The target was a DUF4177 domain-containing protein from Mycobacteriaceae.

Target sequence: MGTDQLQSLVPTPANTQVTKGPDTLAEGGVHVFFKVDGSPNDVMTAYKAALEGKGWTVTTMVTSGGDGGGGATYTGTNGAAYGVFDGGGYNTNTYLDVCTWPTKPATPNCARGNR

Starting minibinder sequence: MESRQEREIRRLVEEFRRRVRKASSPDDVRFLLKAFEQRVFEEIGEAAPEDVRRFADISFASMKREMAEKALRLLQ

Here is the predicted structure of the unmutated complex.
């Protein structure tokens, strides 16, 4: 599965203000970043549904809520494709990192870099 | 004298210290760190002068240390 096919599996959140990427990762991976206008819990709940609408089977690894900070981390599979979806923030600012690979990588890191 | 970008980073540090005090779980703290890093990148961009980038790096290290300390207290 090439980069274009992986990108087609990545939904764009509603109310996205900034999109960065796609950036290439090791093992054929792709990283996309979204800045989203909305509370972290609302954005991530909606994003899980959007992922499922693209055919992802989503596993919730972390959820956290509260005014101090909040977000969620999901992993997912879509056929052979593997994804890590890590979003969080505060108030109505949500920062979402999306990393997808054509097969599950040895080290599925989805950390935001200085790009 | 501090540049405008350095002053904005310092303002962000102060804002996020207040938010870290209100955090109720270690995961909240991790998500705040994510947000802090993005806000600093928004302020300085890709082409920031070297001394601004160095100040940002110092601020990241300081915030990471404070957030780690808070996360440990929340686990007690």
């Amino acid at each position: 599965m090439g980069t274009d096919q992986l990108q087609s599996l990545v939904p764009t959140p509603a109310n996205t203000q900034v999109t960065k990427g796609p950036d290439t990762l090791a093992e054929g991976g792709v990283h996309v970043f979204f800045k989203v206008d909305g509370s972290p819990n609302d954005v991530m709940t909606a994003y899980k549904a959007a992922l499922e609408g693209k055919g992802w089977t989503v596993t919730t690894m972390v959820t956290s809520g509260g005014d101090g900070g909040g977000g969620a981390t999901y992993t997912g599979t879509n056929g052979a494709a593997y994804g890590v979806f890590d979003g969080g923030g505060y108030n109505t600012n949500t920062y979402l990192d999306v990393c997808t690979w054509p097969t599950k990588p040895a080290t599925p890191n989805c950390a935001r870099g200085n790009r | 004298m501090e540049s405008r970008q350095e002053r904005e980073i310092r303002r962000l540090v102060e804002e996020f210290r207040r938010r870290v005090r209100k955090a109720s779980s270690p995961d909240d703290v991790r998500f705040l760190l994510k947000a802090f890093e993005q806000r600093v990148f928004e302020e300085i961009g890709e082409a920031a002068p070297e001394d601004v980038r160095r100040f940002a790096d110092i601020s990241f290290a300081s915030m990471k240390r404070e957030m780690a300390e808070k996360a440990l207290r929340l686990l007690q």

All structures and effects were predicted by computation, not measured in experiments.

The first trial gave the binder histidine in place of Gln38 and asparagine in place of Glu46. The swaps were predicted to be harmless but no better, so the starting design remained the parent sequence, the one to beat. His38 kept glutamine's contacts with target Phe33 and Tyr95 and added Arg112, while loop position 46 made no lasting contact.

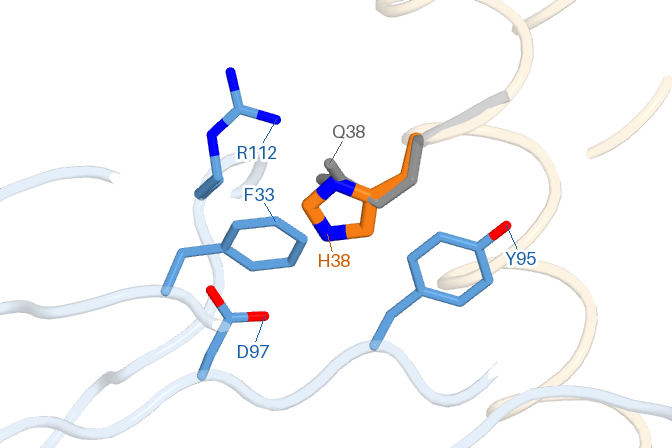
Histidine in place of Gln38 near target Phe33, Tyr95 and Arg112, with the old side chain gray, the new orange and target residues blue. Dashes in these pictures mark polar contacts in a single prediction; the text follows the consensus of the predictions, so the two can differ.

Trial 2 put glutamine in place of Arg19 and leucine in place of Phe41. The predicted effect was neutral, and neither was kept. Gln19 still lay against target Tyr90 and, along with binder Glu15, gained a hydrogen bond to it as binder Arg39 lost one. Leu41 gave up only a glancing contact with target Asn114.

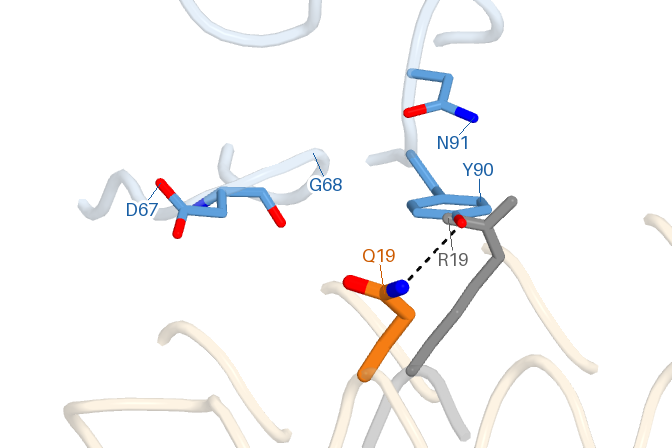
Glutamine in place of Arg19, near target Tyr90.

Trial 3, with alanine in place of Arg21 and methionine in place of Arg39, gave a predicted loss. Position 21 lay outside the interface. Met39 could not keep arginine's hydrogen bond to target Tyr90 and only grazed Tyr95, while binder Ser25 lost its bond to target Ser64.

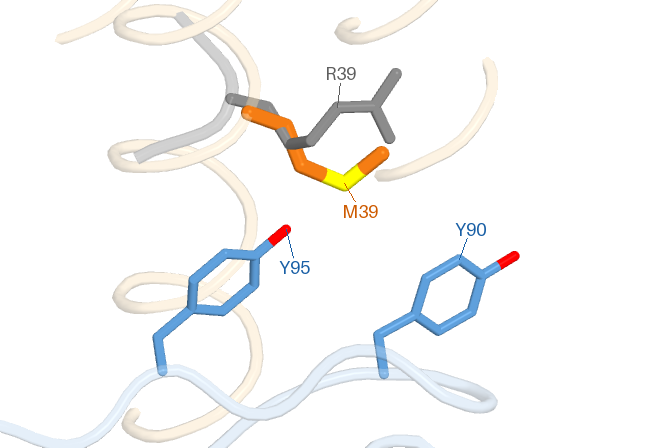
Methionine in place of Arg39, near target Tyr90 and Tyr95.

Trial 4 combined glycine in place of Phe16, proline in place of Asp28, leucine in place of Arg30 and arginine in place of Phe31. The predicted loss was large, and no reliable complex emerged. Phe31 had covered target Gly70, Gly71, Gly87 and Gly88, where absent side chains leave flat strands open to an aromatic ring. Arginine probably suited this patch poorly, though proline and glycine can also weaken helices.

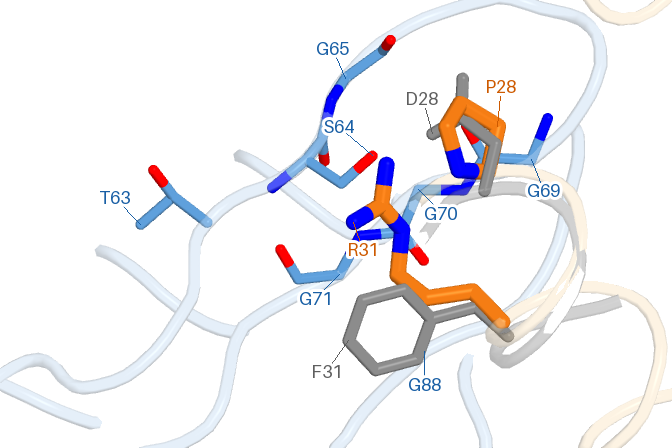
Arginine in place of Phe31 and proline in place of Asp28, overlaid on the parent pose near target Ser64 and Gly71.

In trial 5, asparagine in place of Leu32 and arginine in place of Glu42 were predicted to be very harmful, leaving the binder's placement uncertain. Leu32 had rested on target Gly68 and Gly69, and Glu42 had formed a salt bridge with target Lys35. Reversing that charge plausibly turned attraction into repulsion.

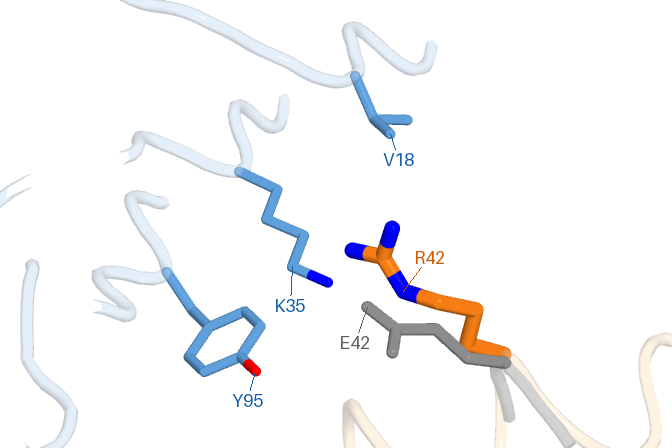
Arginine in place of Glu42, overlaid on the parent pose near target Lys35.

Trial 6 introduced tyrosine in place of Asp28, asparagine in place of Lys34, alanine in place of Gln38 and tryptophan in place of Glu46. The predicted effect was strongly negative. Short, neutral Asn34 lost lysine's salt bridges to target Asp86 and Asp97, and Tyr28 lost the hydrogen bonds to target Ser64. These seemed the likeliest causes, since positions 38 and 46 changed no partners.

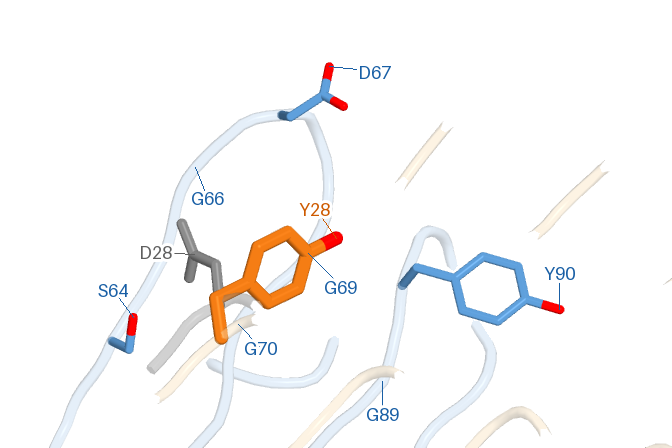
Tyrosine in place of Asp28, near target Ser64, Gly69 and Gly70.

Trial 7 put asparagine in place of Gln38 and aspartate in place of Phe41. This brought a predicted gain and became the parent sequence. Asn38 still met target Phe33 and Tyr95. Where phenylalanine had merely brushed the target, Asp41 formed a salt bridge with its Arg112, and binder Glu37 now touched that arginine too. The charge pairing probably helped, although neither swap was tested alone.

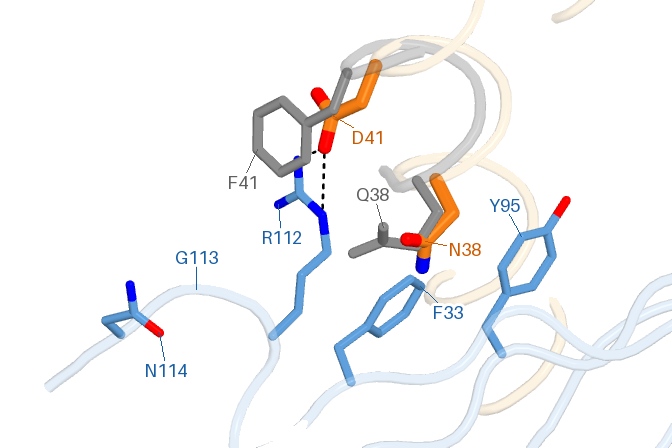
Asparagine in place of Gln38 and aspartate in place of Phe41, near target Phe33, Tyr95 and Arg112.

In trial 8, histidine in place of Asn38 and glutamine in place of Arg39 were predicted to destabilize the complex. Yet His38 added a hydrogen bond to target Asp97, and Gln39 one to target Tyr95. The contacts did not explain the loss.

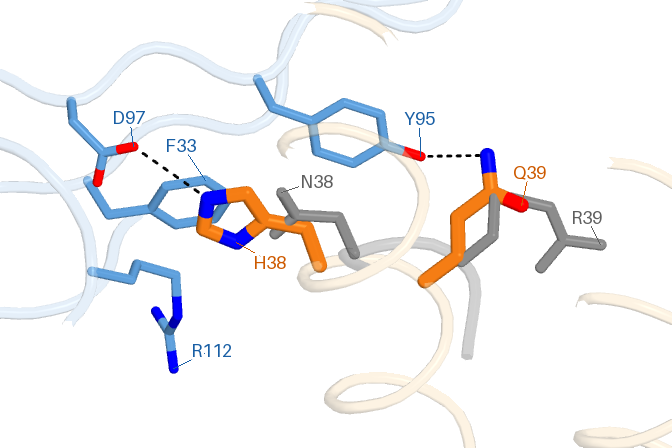
Histidine in place of Asn38 and glutamine in place of Arg39, near target Tyr95 and Asp97.

Trial 9 paired glutamate in place of Asn38 with arginine in place of Glu42. A large predicted loss followed, without a dependable bound structure. Arginine again removed the acidic partner of target Lys35, but a new charge beside target Phe33 and Tyr95 may also have hurt.

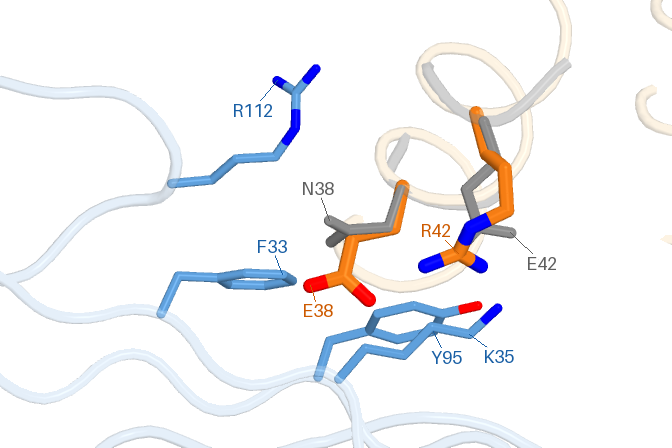
Glutamate in place of Asn38 and arginine in place of Glu42, overlaid on the parent pose near target Phe33 and Lys35.

For trial 10, threonine in place of Arg19 and aspartate in place of Phe31, the predicted effect was negative. Thr19 preserved the contacts with target Tyr90. Asp31 hydrogen-bonded to target Ser64 and the Gly71 backbone but surrendered most of the ring's packing, and binder Asp28 lost its bonds to that serine. The new polar contacts apparently could not replace broad coverage.

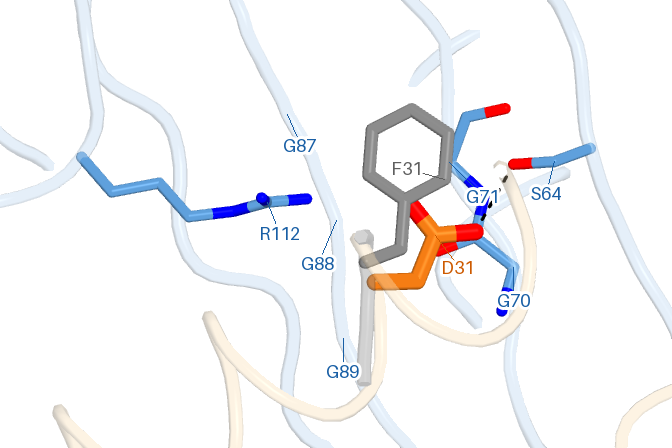
Aspartate in place of Phe31, near target Ser64, Gly70 and Gly71.

Trial 11 used tyrosine in place of Arg30 and valine in place of Phe31. These were predicted to destabilize the complex severely, and the binder could not be placed reliably. Arg30 had bonded to target Thr73 and paired with Asp86. Tyrosine lacked its charge, and valine was probably too small to span the glycine patch.

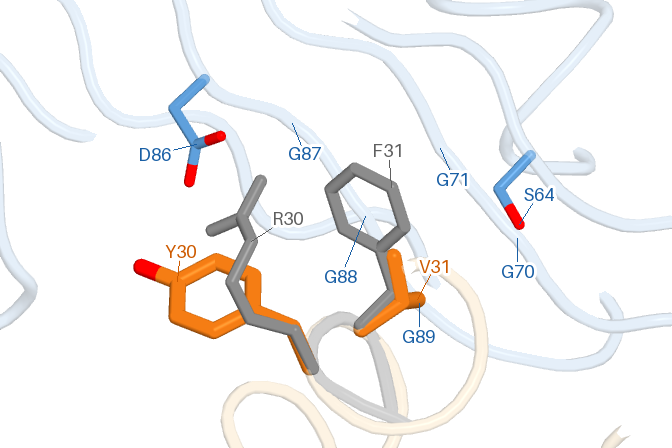
Valine in place of Phe31 and tyrosine in place of Arg30, overlaid on the parent pose near target Gly71 and Asp86.

In trial 12, aspartate in place of Glu37 and glycine in place of Glu46 were predicted to be helpful, and both entered the parent sequence. Glu37 had simply leaned on target Arg112, whereas the shorter Asp37 formed salt bridges with both Arg112 and Arg115. Binder Asp41 and Phe60 also engaged target Arg115. Gly46 made no lasting contact, though an effect through its loop remained possible.

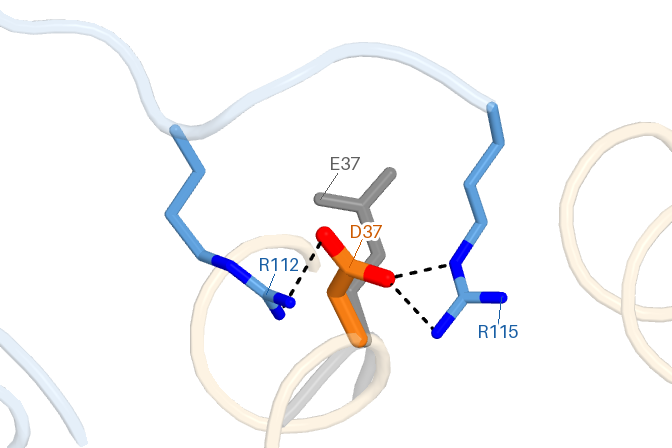
Aspartate in place of Glu37, near target Arg112 and Arg115.

Trial 13 combined methionine in place of Phe16, alanine in place of Arg19, serine in place of Asn38 and leucine in place of Val40. Little change was predicted, and the parent sequence stood. Met16 and Ala19 still touched target Tyr90. Ser38 lost target Phe33 while Leu40 settled against target Arg115, perhaps an even trade.

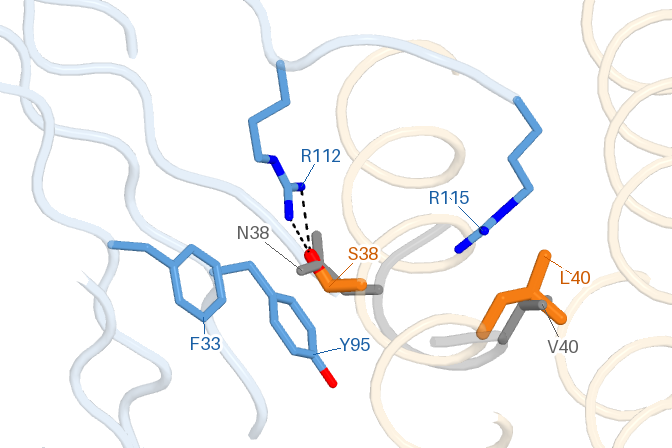
Serine in place of Asn38 and leucine in place of Val40, near target Phe33, Tyr95 and Arg115.

Trial 14 put methionine in place of Lys22 and arginine in place of Glu42. The predicted effect was strongly negative, with no trustworthy arrangement of the chains. Lys22 had touched target Asp67, but Arg42 had now fared badly alongside three different swaps, pointing to repulsion from target Lys35.

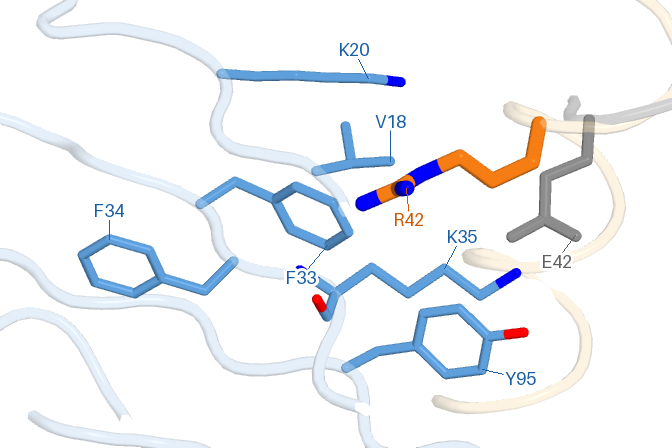
Arginine in place of Glu42, overlaid on the parent pose near target Lys35 and Tyr95.

Trial 15 introduced tyrosine in place of Phe16, threonine in place of Ser24, glycine in place of Leu32 and valine in place of Glu42. Together they were predicted to be very harmful. Val42 lost the salt bridge to target Lys35, Gly32 no longer reached target Gly68 and Gly69, and Tyr16 only skimmed target Tyr90. Any of these could have contributed.

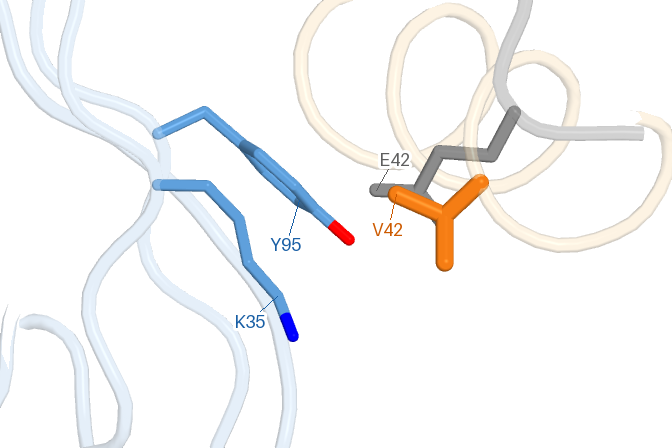
Valine in place of Glu42, near target Lys35 and Tyr95.

Trial 16, with asparagine in place of Asp37 and alanine in place of Asp41, produced a large predicted loss and left the binding geometry unresolved. Both aspartates had paired with target Arg112 and Arg115, suggesting that this loop needed some negative charge opposite it.

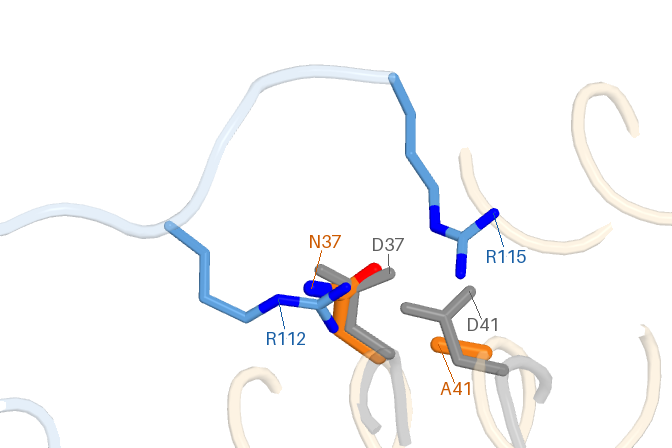
Asparagine in place of Asp37 and alanine in place of Asp41, overlaid on the parent pose near target Arg112 and Arg115.

Trial 17 combined alanine in place of Arg19, threonine in place of Asp37, methionine in place of Arg39 and aspartate in place of Glu42. The set was predicted to stabilize the complex and became the parent sequence. Asp42 preserved the salt bridge to target Lys35. Met39 traded a hydrogen bond for packing against target Tyr90 and Tyr95, whose rings suit a flexible nonpolar chain, while Ala19 largely withdrew from Tyr90. Thr37 lost aspartate's salt bridges, but binder Asp41 still paired with target Arg115. No single swap could be credited, and Met39 had earlier accompanied a loss.

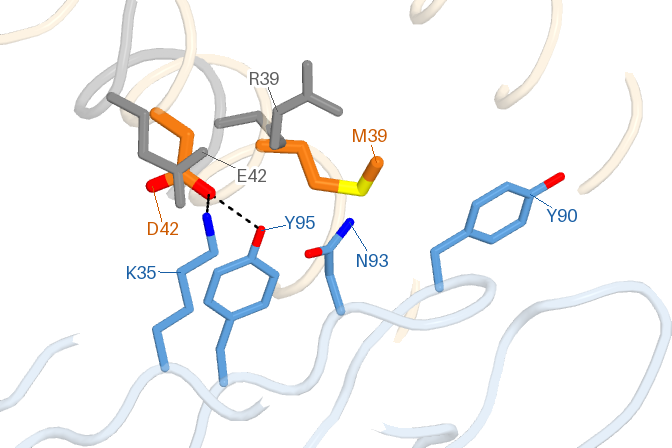
Aspartate in place of Glu42 and methionine in place of Arg39, near target Lys35, Tyr90 and Tyr95.

In trial 18, leucine in place of Phe16 and arginine in place of Ser62 were predicted to be harmful. Leu16 lost the ring's contact with target Tyr90, and binder Phe60 left target Arg115. Binder position 62 stayed outside the interface, so the lost packing seemed the likelier cause.

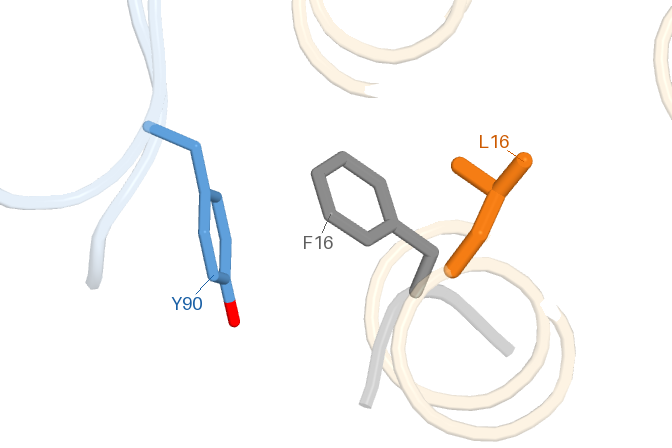
Leucine in place of Phe16, near target Tyr90.

Trial 19 put phenylalanine in place of Asn38 and aspartate in place of Ile44. The predicted loss was large. Phe38 newly reached target Val18 and Lys35 but forfeited a hydrogen bond to Arg112, and binder Met39 slipped off target Tyr90. Asp44 made no lasting contact, though replacing a hydrophobic residue with a charge may have disturbed the binder's fold.

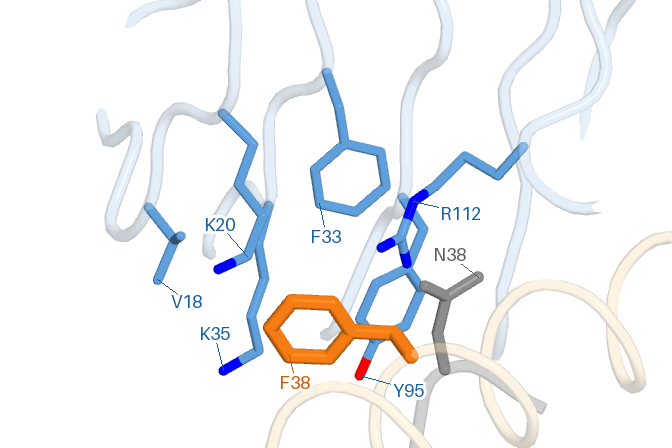
Phenylalanine in place of Asn38, near target Val18, Phe33, Lys35 and Tyr95.

The best design was that of trial 17, a large predicted gain over the start with a confidently modelled interface. It carried Ala19, Thr37, Asn38, Met39, Asp41, Asp42 and Gly46.

Final sequence: MESRQEREIRRLVEEFRRAVRKASSPDDVRFLLKAFTNMVDDEIGGAAPEDVRRFADISFASMKREMAEKALRLLQ

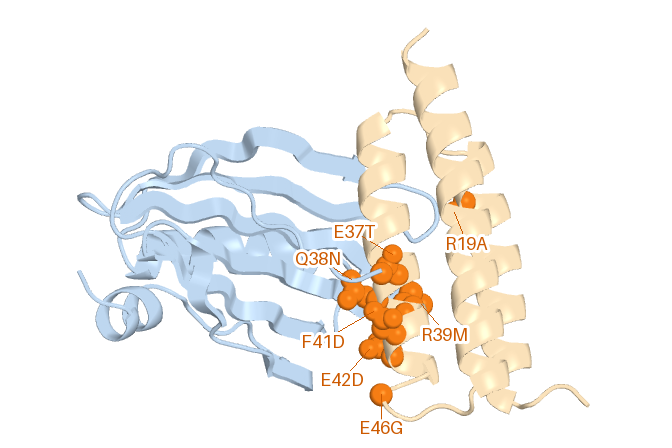
The final complex, with the target pale blue, the binder pale orange and side chains changed from the start as orange spheres.

The predictions favored an interface carried by the binder's second helix, with the flat ring of Phe31 on the target's glycine-rich strands and complementary charges around it. Binder Arg30 and Lys34 answered the target's acidic Asp86 and Asp97 patch, either acid at binder position 42 met target Lys35, and an aspartate at 41, with or without another at 37, faced the target's Arg112 and Arg115 loop. The target's aromatic residues were best matched by a small polar asparagine at 38 and nonpolar packing from Phe16 and Met39, whereas position 19 was tolerant. Although the swaps always came in groups, the predictions argued against a small or charged residue at 31, a basic or nonpolar one at 42, removing the positive charge at 30 or 34, and neutralizing 37 and 41 together.